# Editing a minibinder against a YafO family toxin

The starting design is an 86-residue minibinder that sets three helices against its target, a YafO family toxin from a type II toxin-antitoxin system of Enterobacterales. All structures and binding effects here are computed predictions, not measurements.

Target sequence: MCIEFGDIPIPPYHIQLKHPSHSDTIGRDKPMDRPRSARYEELHHIHFWQEGCVWEDDDGYQVQWNSTSDAFIIYSYFIDKDGDHHFYIIDILLDNAHNIIENNEQILKWVTIAKEFRLKNI

Starting design: GRPSLPYFEATDVSSPEVKSAIAMFHEYIFGIDPTREEAAEIMREARAAGPRTREELFSVVARAILRIARRHRAAGRPRRRWARRR

Modelled complex:
């Protein structure tokens, strides 16, 4: 279980290493660390189920960190002025996602979108 | 206060397509809990439609999510509530 009372819904790395996601279709959730502005805007990519994924091990057990795909949901996270948590979906990558996120120009476009939305809501 | 996420009901389609798609994808991640077959359905439809822009992609995805949400409602499936975030 990655979410409890009072917890934010983004499970930390050590929880993902040991526990399944709360959803059959949501896998690894990883912060984007570069460039620094991506980290500042709290950009994340979530691995999303695509045909052909095998997320369970030989014993049928799934851990979130090992639940990987090449289809990503790009989102940013912030807490607004009222204390509400926002998970703002910025983009959806249907395939080839690992190659797409190597492009810094693309990441900076996402940073711009995230920053504009956050500034309107704080 | 209690944390909240923006929610979008299927009947509130007067919003701009981009806002609608974003709200519906928050619902998808945290609310309707689709099966893997439904997730594959969304991605196949988006790929087949061949969107040229982010807005076109989000419109296709939002429409698929709305259809799945209506299917779940008609079947009486409970929605997952994102856990309390206190």
């Amino acid at each position: 279980m990655c979410i409890e009372f009072g917890d934010i819904p983004i499970p930390p790395y050590h929880i993902q290493l040991k526990h399944p996601s709360h959803s059959d279709t949501i896998g690894r959730d990883k912060p984007m660390d570069r460039p620094r502005s991506a980290r500042y805007e709290e950009l994340h990519h979530i691995h999303f189920w695509q045909e052909g994924c095998v997320w369970e091990d030989d014993d049928g057990y799934q851990v979130q960190w090992n639940s990987t795909s090449d289809a990503f949901i790009i989102y940013s996270y912030f807490i607004d002025k009222d204390g509400d948590h926002h998970f703002y979906i910025i983009d959806i990558l249907l395939d080839n996602a690992h190659n797409i996120i190597e492009n810094n120009e693309q990441i900076l476009k996402w940073v711009t979108i995230a920053k504009e939305f956050r500034l309107k809501n704080i | 206060g209690r944390p909240s996420l923006p929610y979008f009901e299927a009947t509130d389609v007067s919003s701009p397509e981009v806002k609608s798609a974003i709200a519906m994808f928050h619902e998808y991640i945290f609310g309707i809990d689709p099966t893997r077959e439904e997730a594959a359905e969304i991605m196949r439809e988006a790929r087949a439609a061949g969107p040229r822009t982010r807005e076109e992609l989000f419109s296709v995805v939002a429409r698929a999510i709305l259809r799945i949400a209506r299917r779940h409602r008609a079947a009486g499936r409970p929605r997952r509530r994102w856990a309390r975030r206190r």

Binder F25, I29, M43, L57, F58 and V61 cover a hydrophobic patch formed by target F48, I73, I89, I92 and L94. Around it, binder R36, R44 and R47 form salt bridges with target E56, E51 and D95, respectively. Each step is compared with the best design so far.

## Step 1: A46Y

Q: Binder A46, in helix 2, rests against target L94. Is A46Y predicted to be affinity-enhancing, affinity-reducing or neutral?

A: Strongly affinity-reducing. No reliable bound arrangement emerges, probably because a tyrosine ring cannot fit where alanine's methyl group sits.

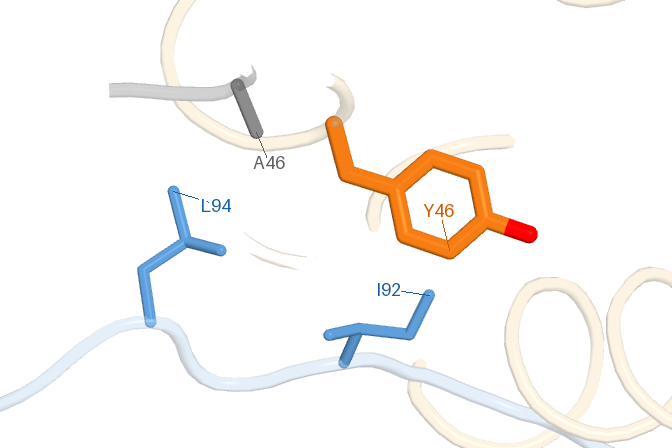
A46Y overlaid on the earlier pose near target I92 and L94, with the old side chain gray, the new one orange and target residues blue. Throughout, dashed lines are the polar contacts of just the one model drawn; the description keeps to bonds found in a majority of the models.

## Step 2: R84W

Q: Binder R84, in the tail, grazes target D7. Does R84W make the modelled binder less sticky?

A: No, about equally sticky, and the edit is not kept. Tryptophan meets target C2, while the binder moves and its H26 leaves target I89. These changes may offset each other.

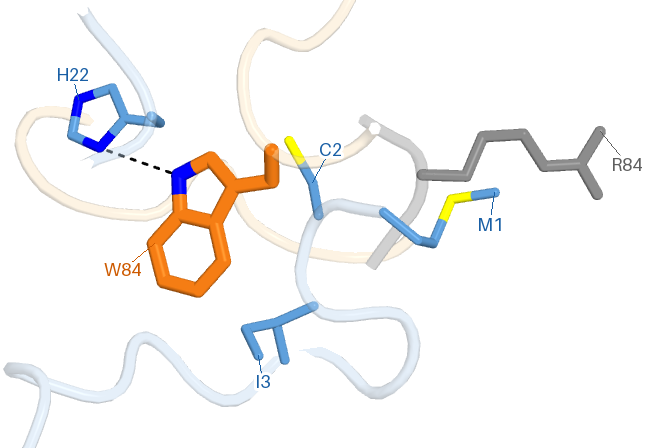
R84W near target M1, C2, I3 and H22, with the old binder overlaid on the new pose.

## Step 3: I32G

Q: Binder loop residue I32 has no lasting contact with the target. What is I32G expected to do to binding?

A: Likely enhance it, and the edit is carried forward. Glycine makes no lasting contact either, but the binder resettles. Its I29, F30 and M43 gain target F48, I46 and I92, respectively, while its Y28 leaves target F48 and its R80 leaves target H22. A more flexible loop may let the helices seat better.

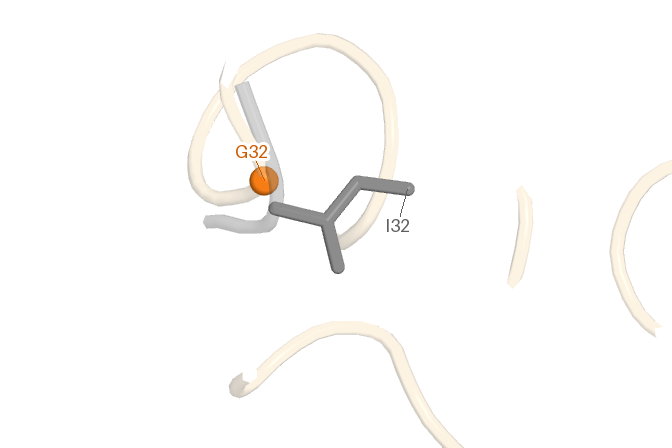
I32G, with no target residue near enough to draw.

## Step 4: T11V

Q: Binder T11, in a loop, lies against target N121. Does T11V weaken or strengthen the predicted grip?

A: It weakens it. The binder moves, and valine meets target I113 instead. The two side chains are similar in size, which suggests that threonine's hydroxyl is useful here.

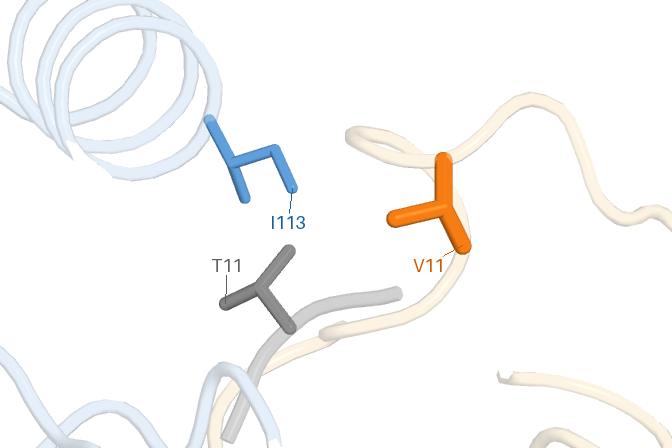
T11V near target I113, with the old binder overlaid on the new pose.

## Step 5: E9I

Q: Binder E9, in strand 1, brushes target F87. Is the E9I version predicted to bind better than the best design so far?

A: No, it is a poorer binder in the model. Isoleucine finds no stable partner, and the binder sits differently. The faint original contact does little to explain the loss.

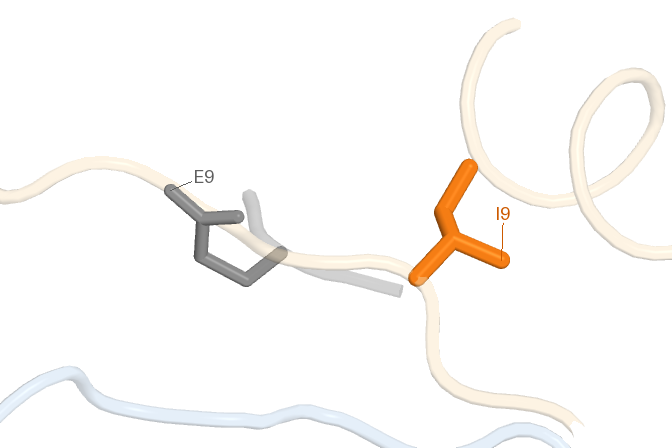
E9I, with the old binder overlaid on the new pose and no target residue near enough to draw.

## Step 6: F25Y

Q: Binder F25, in helix 1, nestles among target I73, I89 and I92. Does computed binding drop with F25Y?

A: Yes, it drops sharply, leaving no convincing complex. The added hydroxyl probably lands among hydrocarbon side chains that offer it neither room nor a hydrogen bond.

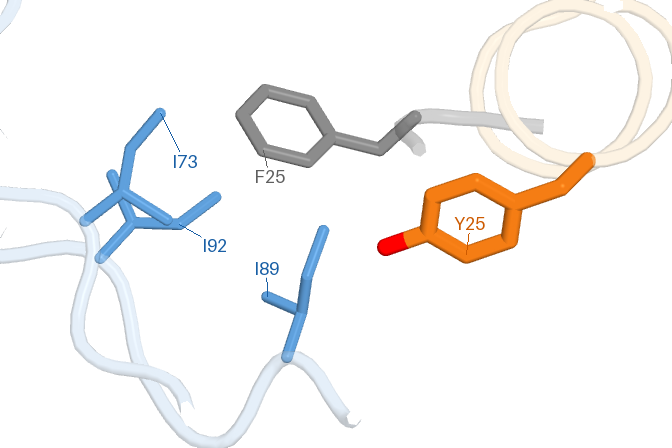
F25Y overlaid on the earlier pose near target I73, I89 and I92.

## Step 7: R44M

Q: Binder R44, in helix 2, forms a salt bridge with target E51. Does the prediction class R44M as affinity-enhancing, affinity-reducing or neutral?

A: Affinity-reducing, by a wide margin. The binder cannot be placed reliably. Methionine is long but uncharged, so losing the salt bridge is the likely cause.

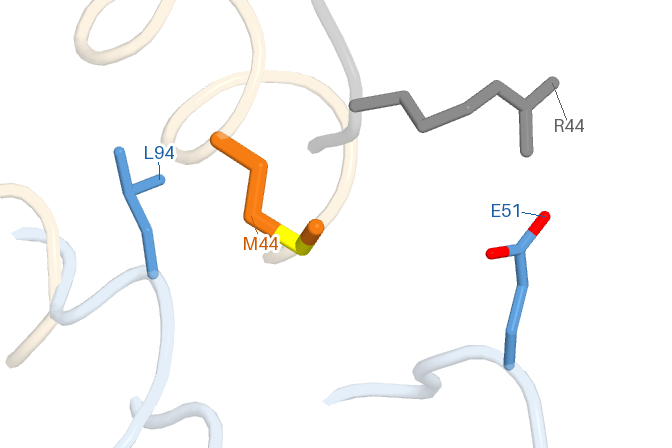
R44M overlaid on the earlier pose near target E51 and L94.

## Step 8: F30W

Q: Binder F30, in helix 1, touches target I46 and I89. Is the binder expected to become less sticky with F30W?

A: Yes, less sticky. Tryptophan lies against target H22 and F87 instead, and the binder repositions. The larger ring may not fit beside the two isoleucines.

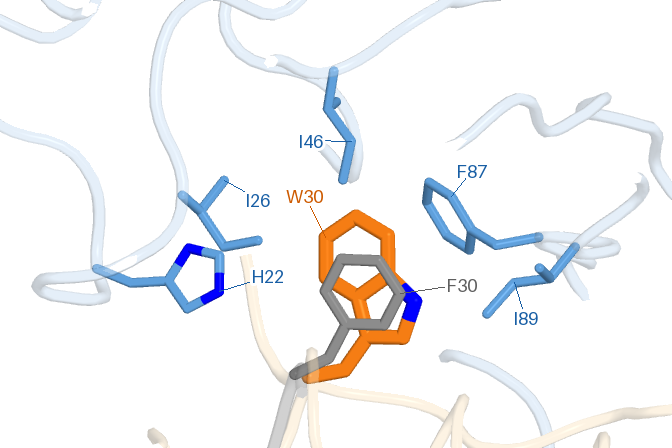
F30W with target H22, I26, I46, F87 and I89.

## Step 9: I29K

Q: Binder I29, in helix 1, presses against target I26 and F48. What is I29K predicted to do to binding?

A: Likely diminish it greatly. Lysine hydrogen-bonds to the backbone of target P9, while binder F25, H26 and F30 lose target I92, I89 and I46, respectively. A charge in this oily patch seems to unseat the helix.

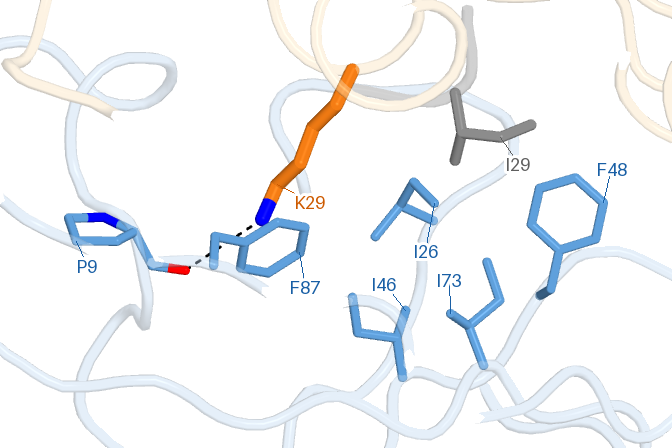
I29K with target P9, I26, I46, F48, I73 and F87.

## Step 10: F25M

Q: The ring of binder F25 contacts target I73, I89 and I92. Does F25M weaken or strengthen the modelled grip?

A: Neither, it is essentially unchanged, and phenylalanine stays. Methionine keeps only target I89, but among other adjustments binder I29 picks up target I73. A flexible nonpolar side chain appears acceptable where tyrosine is not.

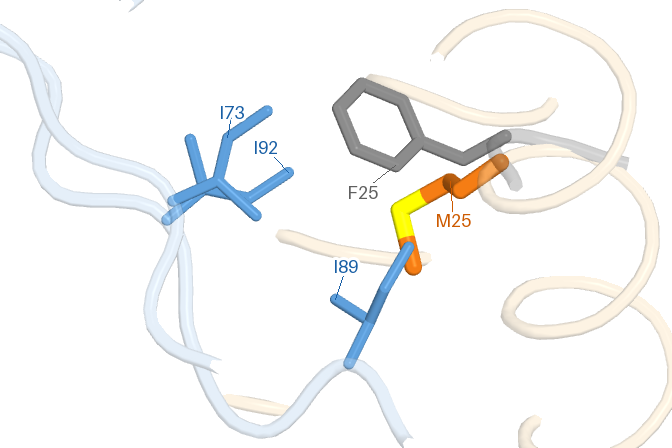
F25M with target I73, I89 and I92.

## Step 11: E9K

Q: Binder E9 only skims target F87. Is the charge-reversed E9K version a better binder in the prediction than the best design so far?

A: No, a poorer one. Lysine forms salt bridges with target D80 and D84 and touches target H86, but the binder moves and its F58 loses target D91. The new charge pairs may draw it away from a better seat.

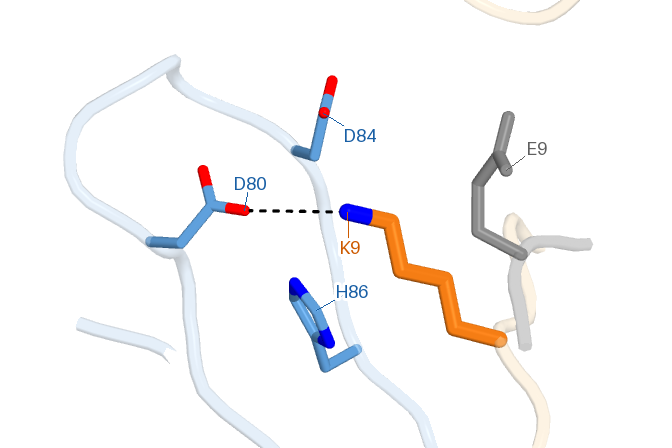
E9K near target D80, D84 and H86, with the old binder overlaid on the new pose.

## Step 12: P3Y

Q: Binder P3, in the opening loop, makes glancing contact with target E4. Does predicted binding drop with P3Y?

A: No, it holds roughly steady, and proline stays. The binder's placement changes, but tyrosine finds no consistent partner. This position probably contributes little.

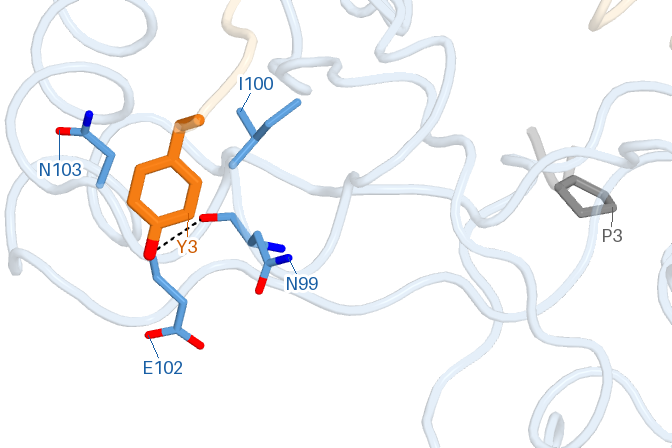
P3Y near target N99, I100, E102 and N103, with the old binder overlaid on the new pose.

## Step 13: P34Q

Q: Binder P34, in the loop between helices 1 and 2, leans on target T25. Is P34Q computed to be affinity-enhancing, affinity-reducing or neutral?

A: Affinity-reducing. Glutamine keeps that contact and adds a hydrogen bond to target T25. Although the binder gains other contacts as it moves, its F25, I29 and M43 lose target I73, I26 and I92, respectively. The polar bond may not repay that disturbance.

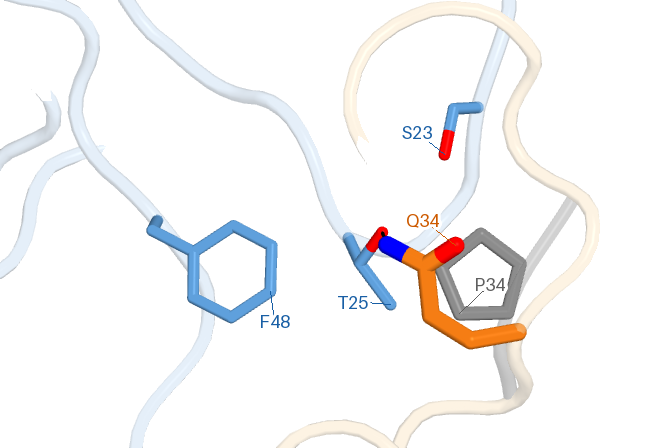
P34Q with target S23, T25 and F48.

## Step 14: R36W

Q: Binder R36, in helix 2, lies against target D24 and W49, hydrogen-bonds to that aspartate's backbone and forms a salt bridge with target E56. Does R36W leave the modelled binder less sticky?

A: Yes, far less sticky, with no dependable docking. Tryptophan cannot replace the charge pair, and its rigid bulk probably fits these target loops poorly.

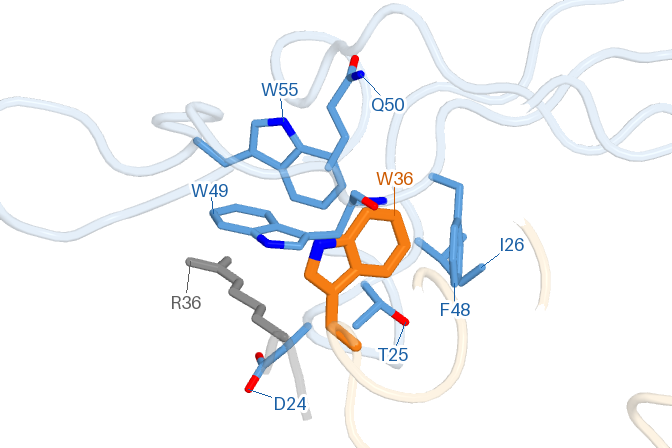
R36W overlaid on the earlier pose near target residues including D24, T25, W49 and W55.

## Step 15: E9L

Q: Binder E9 has only marginal contact with target F87. What is E9L expected to do to binding?

A: Likely diminish it severely. The binder changes position, and leucine has no persistent target contact. Isoleucine, lysine and leucine all fall short of glutamate, although these contacts do not show why.

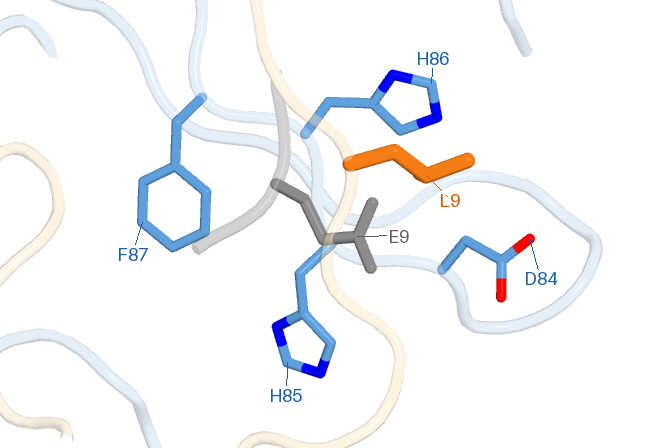
E9L with target D84, H85, H86 and F87.

## Step 16: I29Y

Q: Binder I29 sits against target I26 and F48. Does I29Y weaken or strengthen the computed grip?

A: It weakens it greatly, and no trustworthy bound structure results. Together with the lysine result, this suggests a site that needs a compact, nonpolar side chain.

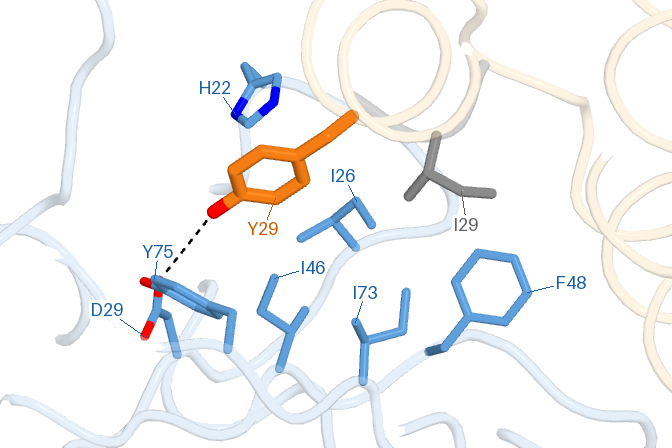
I29Y with target residues including I26, I46, F48, I73 and Y75.

## Step 17: V13L

Q: Binder V13, in a loop, touches target F117 and K120. Is the V13L version predicted to outdo the best design so far?

A: No, they are on par, so valine stays. Leucine keeps target K120 and trades target F117 for E116 as the binder adjusts. The site seems open enough for either side chain.

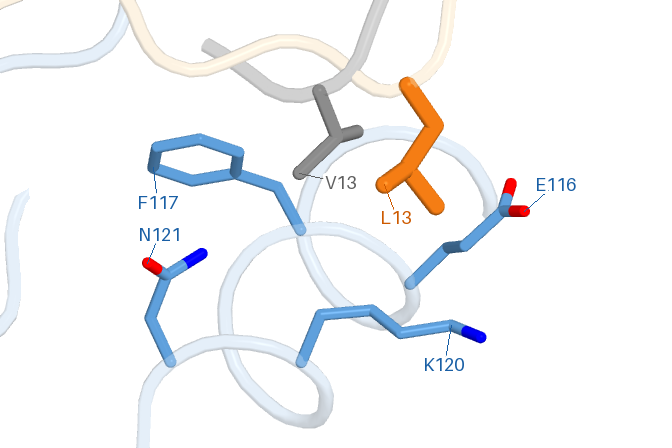
V13L with target E116, F117, K120 and N121.

## Step 18: P34L

Q: Binder loop residue P34 rests on target T25. Does modelled binding drop with P34L?

A: No, it climbs, and the edit is kept. Leucine reaches target F48, plausibly extending the hydrophobic interface in a way glutamine does not. As the binder resettles, its P6 meets target F87, and its Y7 touches target D84 and forms a backbone hydrogen bond with target H85. In exchange, binder M43 leaves target I92, and binder R54 loses hydrogen bonds to target Y88 and I89.

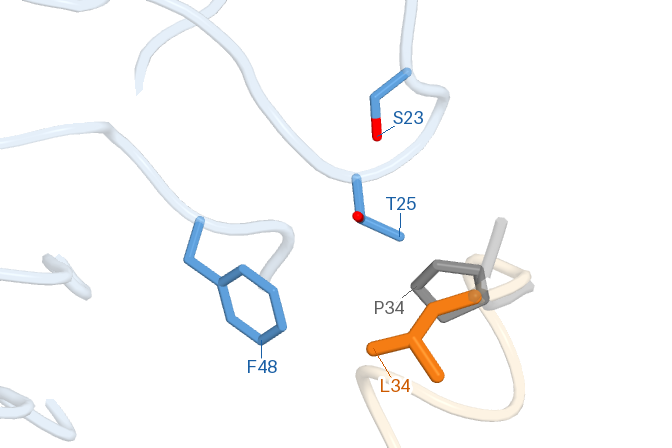
P34L with target S23, T25 and F48.

## Step 19: P6E

Q: Binder P6, just before strand 1, now lies against target F87. Is P6E predicted to be affinity-enhancing, affinity-reducing or neutral?

A: Affinity-reducing, so proline stays. Glutamate meets target H86 instead, and binder Y7 loses its backbone hydrogen bonds to target H85 and F87. Proline's rigid ring may help hold the strand in line.

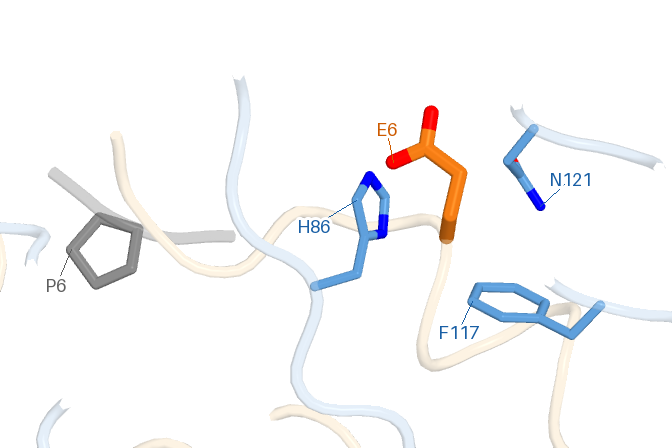
P6E near target H86, F117 and N121, with the old binder overlaid on the new pose.

## What this target wants from a binder

The best design overall is I32G+P34L. Its predicted binding is far better than that of the starting design, and its interface is modelled with confidence.

Final design: GRPSLPYFEATDVSSPEVKSAIAMFHEYIFGGDLTREEAAEIMREARAAGPRTREELFSVVARAILRIARRHRAAGRPRRRWARRR

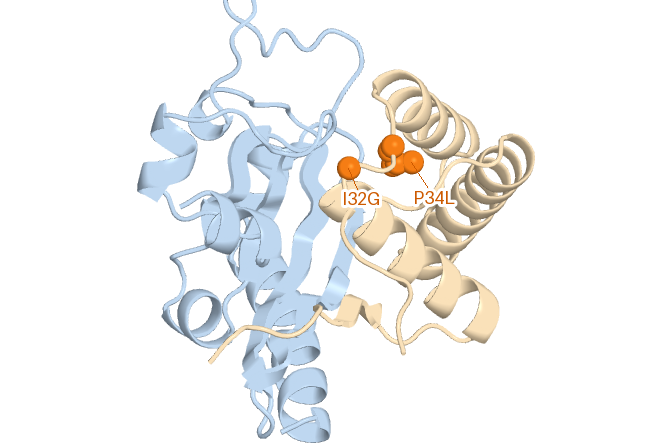
The whole final complex, with the target pale blue, the binder pale orange and the side chains changed by I32G+P34L as orange spheres.

The predictions favor close-fitting nonpolar cover for the target's hydrophobic face. Binder F25, I29 and F30 together cover target I26, I46, F48, I73, I89 and I92, while binder M43, A46, L57, F58 and V61 gather around target I92 and L94. Among the residues tried, the binder does best with phenylalanine or methionine at 25, isoleucine at 29, phenylalanine at 30 and alanine at 46. Its loop after helix 1 benefits from glycine at 32 and from leucine at 34, which reaches target F48.

At the acidic rim, the predictions favor keeping binder R36 and R44 opposite target E56 and E51. Binder R47 pairs similarly with target D95, though no step tests it.

The final model also joins the backbone of binder Y7, E9 and T11 to the target strand at H85, F87 and I89. Here the binder fares best with proline at 6, threonine at 11 and glutamate at 9, whose hydrogen bond to target H86 in that model may help explain the preference.

The predictions argue against putting charges, hydroxyls or larger rings into the hydrophobic patch, removing the tested rim arginines, or making binder positions 9 and 11 hydrophobic. They also caution against judging an edit by its own new salt bridge or hydrogen bond, since it may cost contacts elsewhere.